Target, a DUF7079 domain-containing protein from Pseudomonas: MTNYPPLSPEDKTKIRCALADAFVDTAVDYAYIARQIQGYDIALVEDIFFSEVTAVCHWNAQTPIPPIWTGFDDEWLEAEIEETLRARRESWLKRNIDKLLVVWWRFRFKSFWLEIKNTALD

Starting binder, a nanobody: QVQLQESGGGLVQPGGSLRLSCAASGFTSDRYIDSWVRQAPGEGREWVSSISSSTGRTYYADSVKGRFTIARDNVKNTLYLLMDSLKSDDTAVYYCARVDFYFGLLSWGQGTQVTVSS

Modelled complex:
Amino acid sequence: MTNYPPLSPEDKTKIRCALADAFVDTAVDYAYIARQIQGYDIALVEDIFFSEVTAVCHWNAQTPIPPIWTGFDDEWLEAEIEETLRARRESWLKRNIDKLLVVWWRFRFKSFWLEIKNTALD
Amino acid sequence: QVQLQESGGGLVQPGGSLRLSCAASGFTSDRYIDSWVRQAPGEGREWVSSISSSTGRTYYADSVKGRFTIARDNVKNTLYLLMDSLKSDDTAVYYCARVDFYFGLLSWGQGTQVTVSS
Repeated sequence: MTNYPPLSPEDKTKIRCALADAFVDTAVDYAYIARQIQGYDIALVEDIFFSEVTAVCHWNAQTPIPPIWTGFDDEWLEAEIEETLRARRESWLKRNIDKLLVVWWRFRFKSFWLEIKNTALD
Repeated sequence: QVQLQESGGGLVQPGGSLRLSCAASGFTSDRYIDSWVRQAPGEGREWVSSISSSTGRTYYADSVKGRFTIARDNVKNTLYLLMDSLKSDDTAVYYCARVDFYFGLLSWGQGTQVTVSS
């Protein structure tokens, strides 16, 4: 059994952008999201969802203000995720706070993930 | 808890310019989105512009693109909206708002009136 290579940057971008659609203000197209993540390790996709995408996008689902975004701009999403990852690498404190927040987001946004996962499985 | 206070509104003729300010005070995380949102009489709130605290990227509604500029002075902890080429349909109360990335907490300012009339 050979080890799988890591996701390419292009695959990461595709997965990140697809998963961000779970946080838009309009009706979410879970079938589309599920198609975009087909063929990838579901545990890896789950980790990307909670540790990267949720960190950047959850605010849109939590505020009672009029919707700001009906779809996340790909360039904005990538820039904010990369800044999040940079901050975790550069600060022990931010890395450990973010670990706790990811535990919270896994609880808070579990239903969002289950909708994606169950749609991707028959 | 962050507190937001707008200023700089006023009466201006069409084609004129204004600079709105939003002073932030109190506790804030280092990851947030600052926005300008406006509300014309009898209408719902309309998003105008946003800036990310961490990346500095800016975003604009189509109705204001090319005429308005959002900026942030981190030393003064102040958000700005530079409004050029003002039109009568820009007349509204302008609010600044902050959404904290970590907790999704929303804070609003009190609003400042902008009136564009001949």

The structures are computed rather than measured, so every effect on binding is a prediction. Numbering runs sequentially along each chain.

The target site combines helices bearing His58, Trp59, Trp76 and Glu80 with a proline-rich loop from Thr63 to Trp69. The starting binder's CDR1 and CDR2 make polar contacts with Glu80, while CDR3 covers Trp59 and, with the framework, meets the loop. Each round makes three binder substitutions in the template, the best design so far, so an outcome belongs to the set.

Round 1, Arg31Asn/Val99Leu/Tyr102Val, gives a far poorer predicted binder. In the template, Arg31 forms a salt bridge with target Glu80 and a hydrogen bond to Thr84, while binder Val99 and Tyr102 lie against target Trp59 and Leu101, respectively. Neutral asparagine cannot keep the salt bridge, but the variant has no reliable pose to show its new contacts.

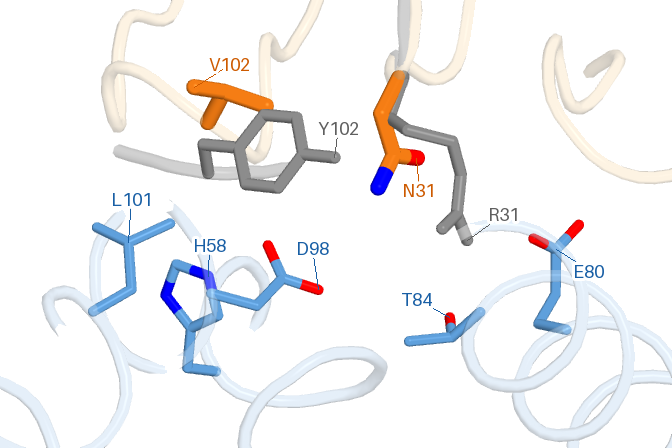
Tyr102Val and Arg31Asn are laid onto the template's pose, with old side chains gray, new ones orange, and target residues, including Glu80 and Leu101, blue. These views use one predicted model apiece and draw its polar contacts as dashes; some don't hold up in repeat predictions, and the text doesn't count them.

In round 2, Arg31Asn/Ile33Leu/Tyr59Val is a poorer predicted binder. Besides removing the same charge, it reshapes the side chain facing target Trp59 and deletes a ring that rests on target Trp69 and Trp76. Valine may be too short for those tryptophans, though the pose is uncertain.

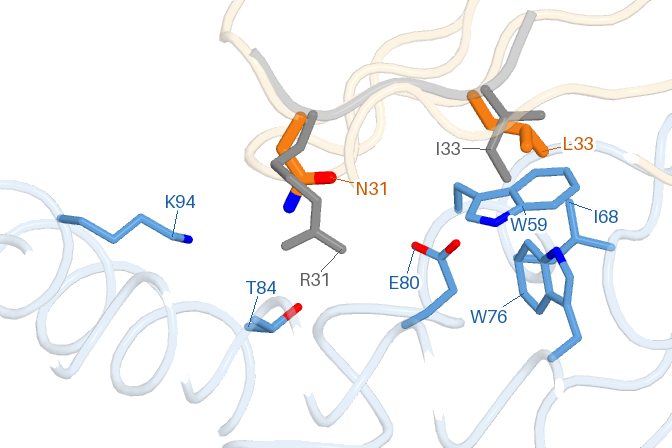
Ile33Leu and Arg31Asn appear with target Trp59, Trp76 and Glu80.

Round 3 tests Arg57His/Phe103Thr/Gly104Trp, a much poorer predicted binder. Template Arg57 contacts target Ala79, whereas binder Phe103 and Gly104 only graze the surface around target His58. Tryptophan in place of glycine could crowd that surface or distort CDR3, but no dependable complex is available to check this.

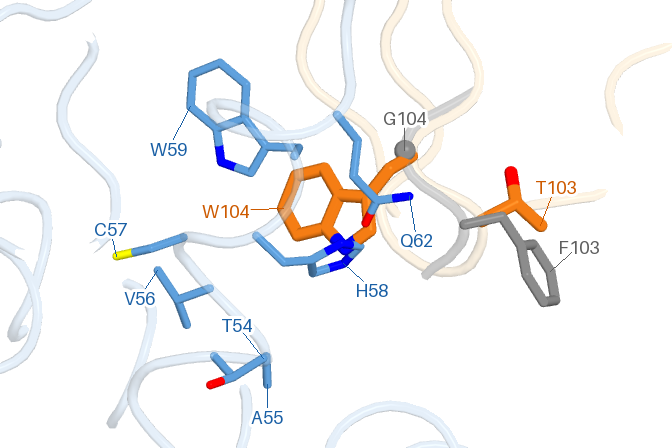
Gly104Trp and Phe103Thr are overlaid on the template's pose near target His58, Trp59 and Gln62.

Arg31Lys/Ser52Arg/Ser54Asn, in round 4, yields a far poorer predicted binder. All three original side chains bond to target Glu80. The variant adds positive charge yet cannot be placed with confidence, suggesting that size and hydrogen-bond geometry also matter around this carboxylate.

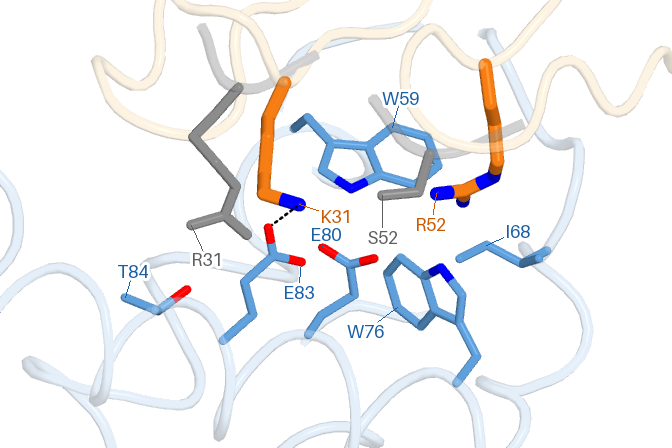
Arg31Lys and Ser52Arg are shown with target Trp76, Glu80 and Glu83.

With Arg31Asn/Thr55Ser/Phe101Pro, round 5 produces a much poorer predicted binder. All three template residues contact target Glu80, and binder Phe101 also lies on target Trp59 and hydrogen-bonds through its backbone to His58. Proline removes the aromatic ring and constrains that backbone, possibly compounding the lost salt bridge. The new contacts are unresolved.

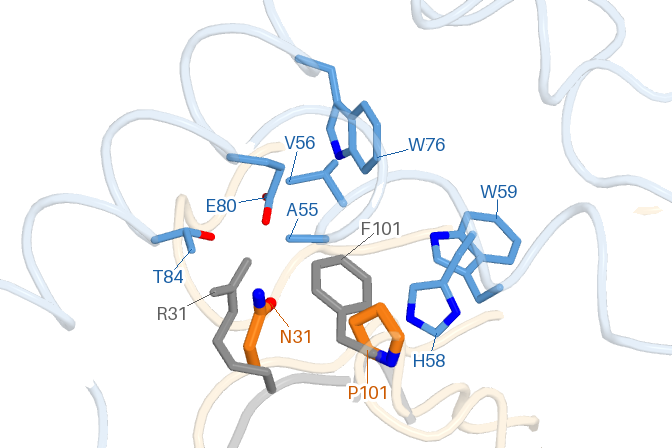
Phe101Pro and Arg31Asn are drawn with target His58, Trp59 and Glu80.

Round 6, Arg31Tyr/Ser54Ala/Leu106Tyr, is a far poorer predicted binder. It removes a charge and a hydroxyl that engage target Glu80, and enlarges the side chain against target Pro64 and Ile65. The polar losses are a plausible cause, although no trustworthy pose emerges.

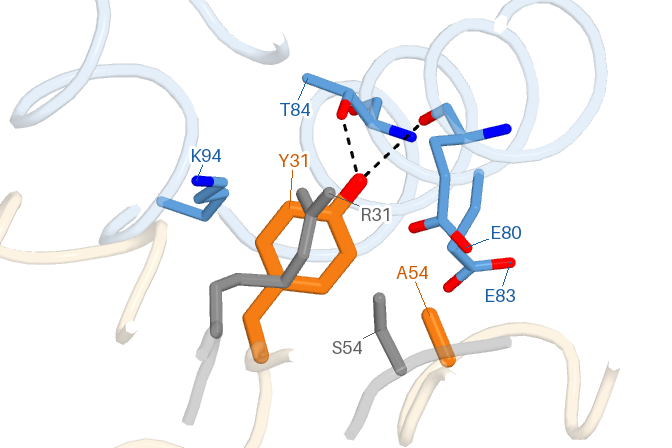
Arg31Tyr and Ser54Ala appear with target Glu80, Glu83 and Thr84.

In round 7, Tyr59Leu/Val99Phe/Phe101Asp is a better predicted binder and becomes the template. Binder Leu59 keeps target Trp76 and trades Trp69 for Trp59. Binder Phe99 contacts target His58, Trp59 and Gln62, where valine met Trp59 and Thr63. Its ring may compensate for the one removed at binder position 101, where aspartate hydrogen-bonds to target His58. Binder Arg31 and Ser54 lose their bonds to target Glu80, so the contacts only partly explain the gain.

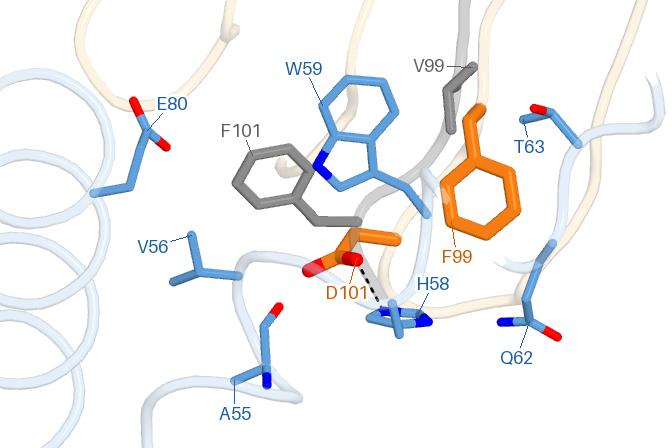
Phe101Asp and Val99Phe are shown with target His58, Trp59 and Gln62.

Round 8 introduces Ser50Leu/Thr55Tyr/Arg57Tyr and gives a much poorer predicted binder. Template Thr55 hydrogen-bonds to target Glu80, Arg57 lies along target Trp76 and Ala79, and Ser50 skims target Trp59. Three bulky replacements may overfill this face of CDR2, but their placement is uncertain.

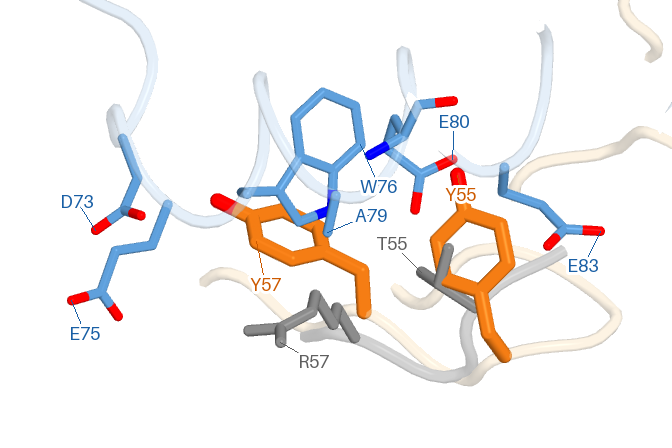
Arg57Tyr and Thr55Tyr are laid onto the template's pose near target Trp76, Ala79 and Glu80.

Arg31Ser/Ile33Leu/Tyr102Arg makes the round 9 variant a far poorer predicted binder. Arg31 has little contact in this template, so the cost may lie with binder Ile33 and Tyr102, which meet target Trp59 and Ile97, respectively. Arginine is an unlikely partner for that isoleucine, though the modelled pose is unreliable.

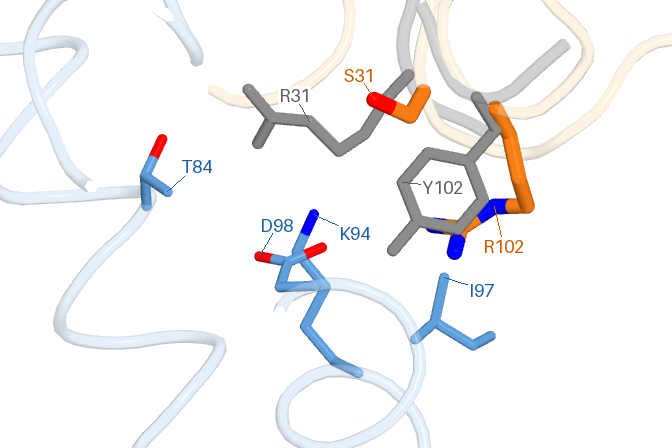
Tyr102Arg and Arg31Ser are drawn with target Thr84, Lys94 and Ile97.

Round 10, Leu59Tyr/Asp101Leu/Leu106Trp, yields a much poorer predicted binder. It removes the aspartate that bonds to target His58 and puts larger rings where leucines met target Trp59, Trp76 and Pro64. Without a dependable pose, the cause remains open.

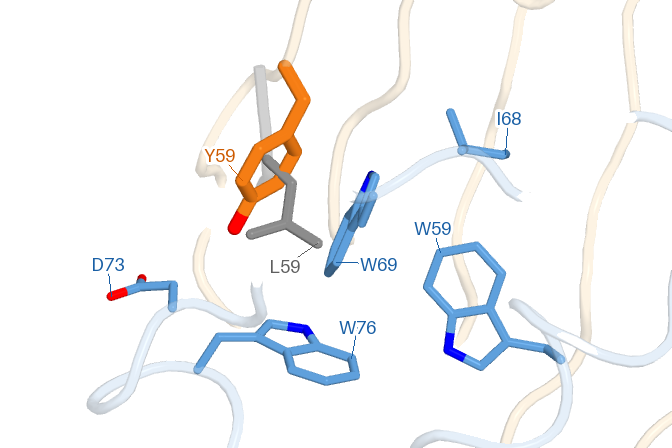
Leu59Tyr appears with target Trp69, Asp73 and Trp76.

In round 11, Arg31Ser/Leu59Tyr/Phe99Ala is a far poorer predicted binder. Template Phe99 covers target His58, Trp59 and Gln62, which alanine's methyl group is unlikely to do. That inference rests on the old contacts, as the new ones cannot be assigned.

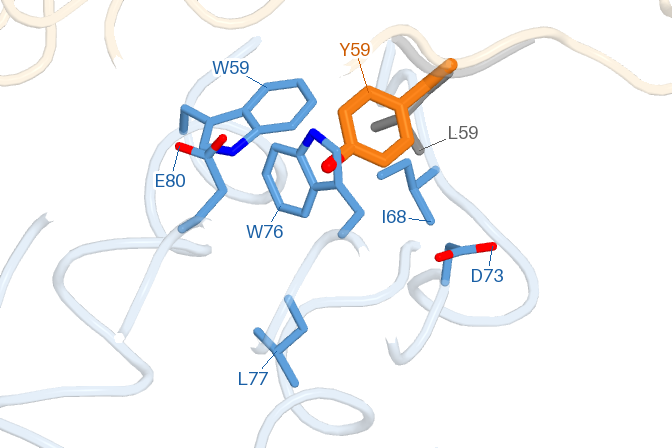
Leu59Tyr is overlaid on the template's pose near target Trp59, Asp73 and Trp76.

Round 12 tests Phe99Val/Asp101Ile/Leu106Tyr, a better predicted binder that is carried forward as the template. The restored Val99 still contacts target Trp59. Binder Ile101 adds nonpolar contact with target Val56 and bonds to His58 through its backbone, while binder Tyr106 reaches target Thr63 as well as Pro64. The pose shifts, and binder Arg31 regains its salt bridge with target Glu80. Broader packing and the recovered charge pair may both contribute.

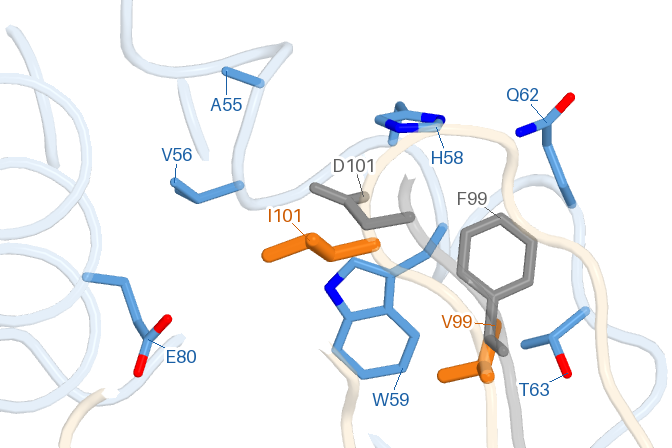
Asp101Ile and Phe99Val are shown with target Val56, His58 and Trp59.

With Ser52Lys/Ser54Asn/Tyr106Met, round 13 gives a much poorer predicted binder. The template's serines meet target Glu80 and Glu83, and its tyrosine covers target Thr63 and Pro64. As in round 4, longer side chains may not fit where the serines sit, although no convincing pose shows this.

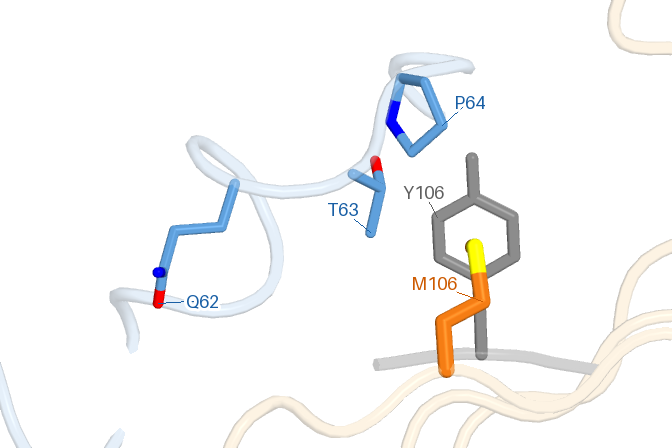
Tyr106Met is drawn with target Gln62, Thr63 and Pro64.

Arg31Asn/Leu59Tyr/Ile101Leu, in round 14, is a far poorer predicted binder. It gives up the arginine that bonds to target Thr84 and to both the side chain and backbone of Glu80. It also reshapes the residues facing target Trp69 and Val56. The arginine is a plausible cause, but the variant's position is uncertain.

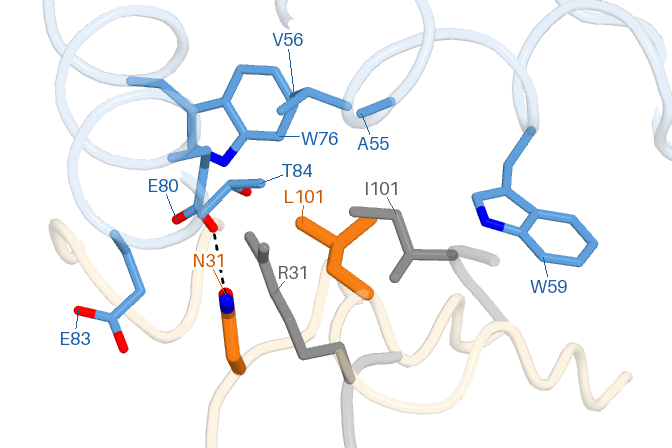
Ile101Leu and Arg31Asn appear with target Val56, Glu80 and Thr84.

Round 15, Leu59Tyr/Tyr102Pro/Tyr106Phe, produces a better predicted binder and the new template. Binder Tyr59 gives up leucine's contact with target Trp76 but keeps Trp69 and adds a hydrogen bond to Asp73. Binder Pro102 loses target Leu101 while retaining the backbone bond to His58, and may stiffen CDR3. Binder Phe106 adds target Ile65 to Thr63 and Pro64, a suitable surface for a nonpolar ring. Nearby, binder Ser52 switches its hydrogen bond from target Glu80 to Trp76, and binder Ser54 takes up Glu80. Offsetting this, target Lys94 loses its salt bridge with binder Asp30 and lies near the like-charged Arg31. Leu59Tyr also occurs in three poorer variants, so it does not ensure a gain.

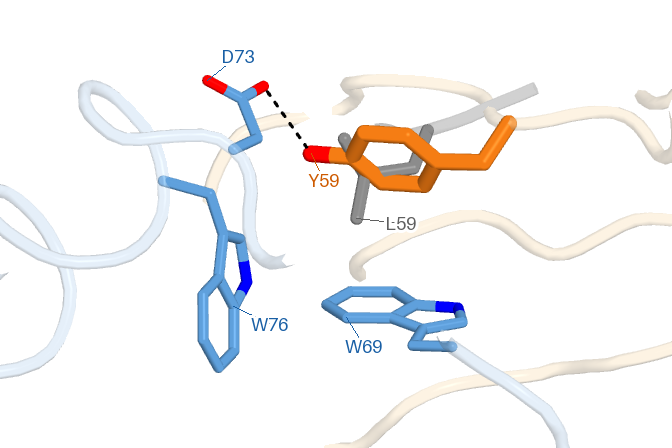
Leu59Tyr is shown with target Trp69, Asp73 and Trp76.

In round 16, Ser35Phe/Arg57Tyr/Phe103Tyr is a poorer predicted binder. Binder Phe35 gains packing against target Trp59 and Ile68, but Tyr103 loses target Ile97. Binder Tyr57 offers a hydrogen bond to target Glu75 where arginine formed salt bridges with Asp73 and Glu75. The added packing apparently does not repay these losses.

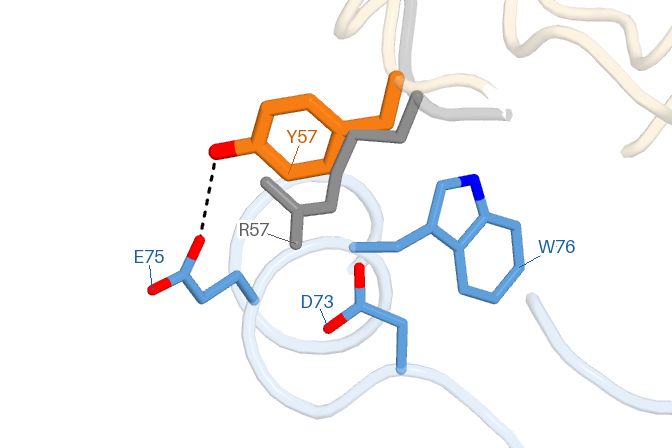
Arg57Tyr is drawn with target Asp73, Glu75 and Trp76.

Round 17 introduces Thr55Leu/Arg57His/Phe106Gln, a much poorer predicted binder. Binder position 55 moves from target Trp76 to Glu75 and Ala79, and His57 hydrogen-bonds to target Asp73 without either salt bridge. Binder Gln106 bonds to the backbone of target Gln62 but loses Ile65. The new hydrogen bonds seem weak substitutes for charge pairing and nonpolar contact.

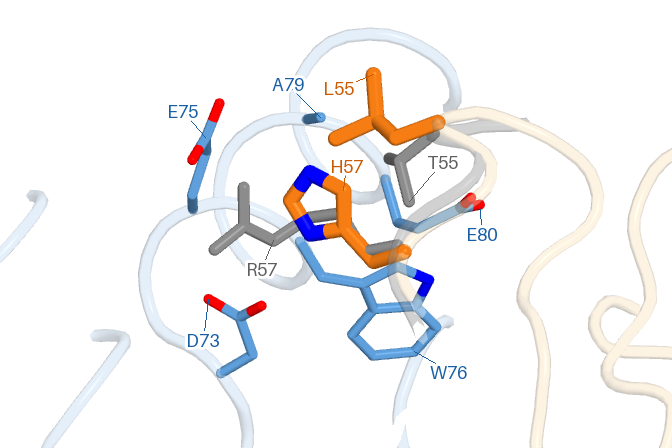
Arg57His and Thr55Leu appear with target Asp73, Glu75 and Ala79.

Arg31Ser/Thr55Ser/Phe106Leu, in round 18, gives a far poorer predicted binder. Binder Ser31 hydrogen-bonds to target Glu80 but lacks the salt bridge and the contacts with Glu83 and Thr84. Binder Ser55 only brushes target Trp76, where threonine packed. Binder Leu106 keeps phenylalanine's partners, which points tentatively to the two serines.

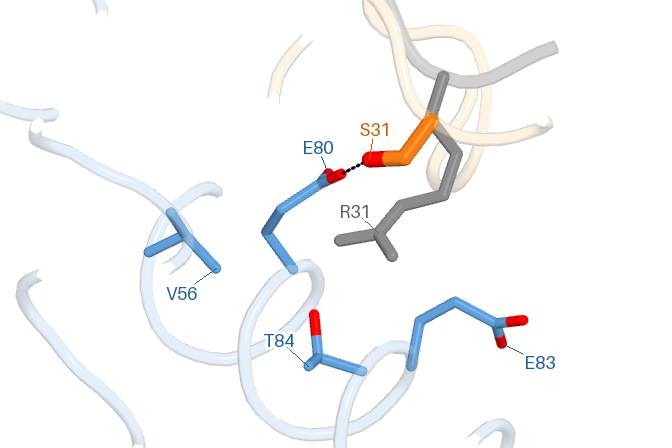
Arg31Ser is shown with target Glu80, Glu83 and Thr84.

The best design overall is the round 15 template, a far better predicted binder than the start. Its net substitutions are Phe101Ile/Tyr102Pro/Leu106Phe, and its interface is modelled with confidence.

Final sequence: QVQLQESGGGLVQPGGSLRLSCAASGFTSDRYIDSWVRQAPGEGREWVSSISSSTGRTYYADSVKGRFTIARDNVKNTLYLLMDSLKSDDTAVYYCARVDIPFGLFSWGQGTQVTVSS

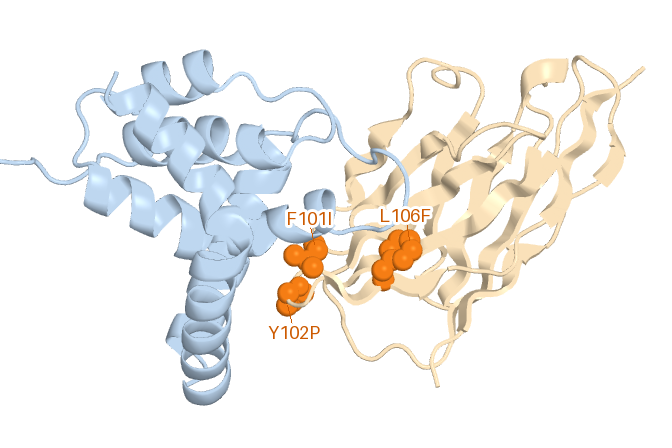
The whole final complex shows the target in pale blue, the binder in pale orange, and side chains that differ from the start as orange spheres.

Against this target, the predictions favor arginines for the acidic patches: binder Arg31 for target Glu80, and binder Arg57 for target Asp73 and Glu75. They favor small hydroxyl side chains at binder positions 50, 52, 54 and 55, with Ile33, Tyr59 and Val99 covering the target's tryptophans. In CDR3, Ile101 and Pro102 present their backbone to target His58, and Phe103 meets target Ile97 and Leu101. The target's proline-rich loop takes the nonpolar ring of binder Phe106, supported by framework Arg45, Trp47 and Trp108. Although no substitution is tested alone, the predictions argue against replacing Arg31 or Arg57, enlarging the small CDR2 residues, shrinking position 99 to alanine, or putting tryptophan at Gly104.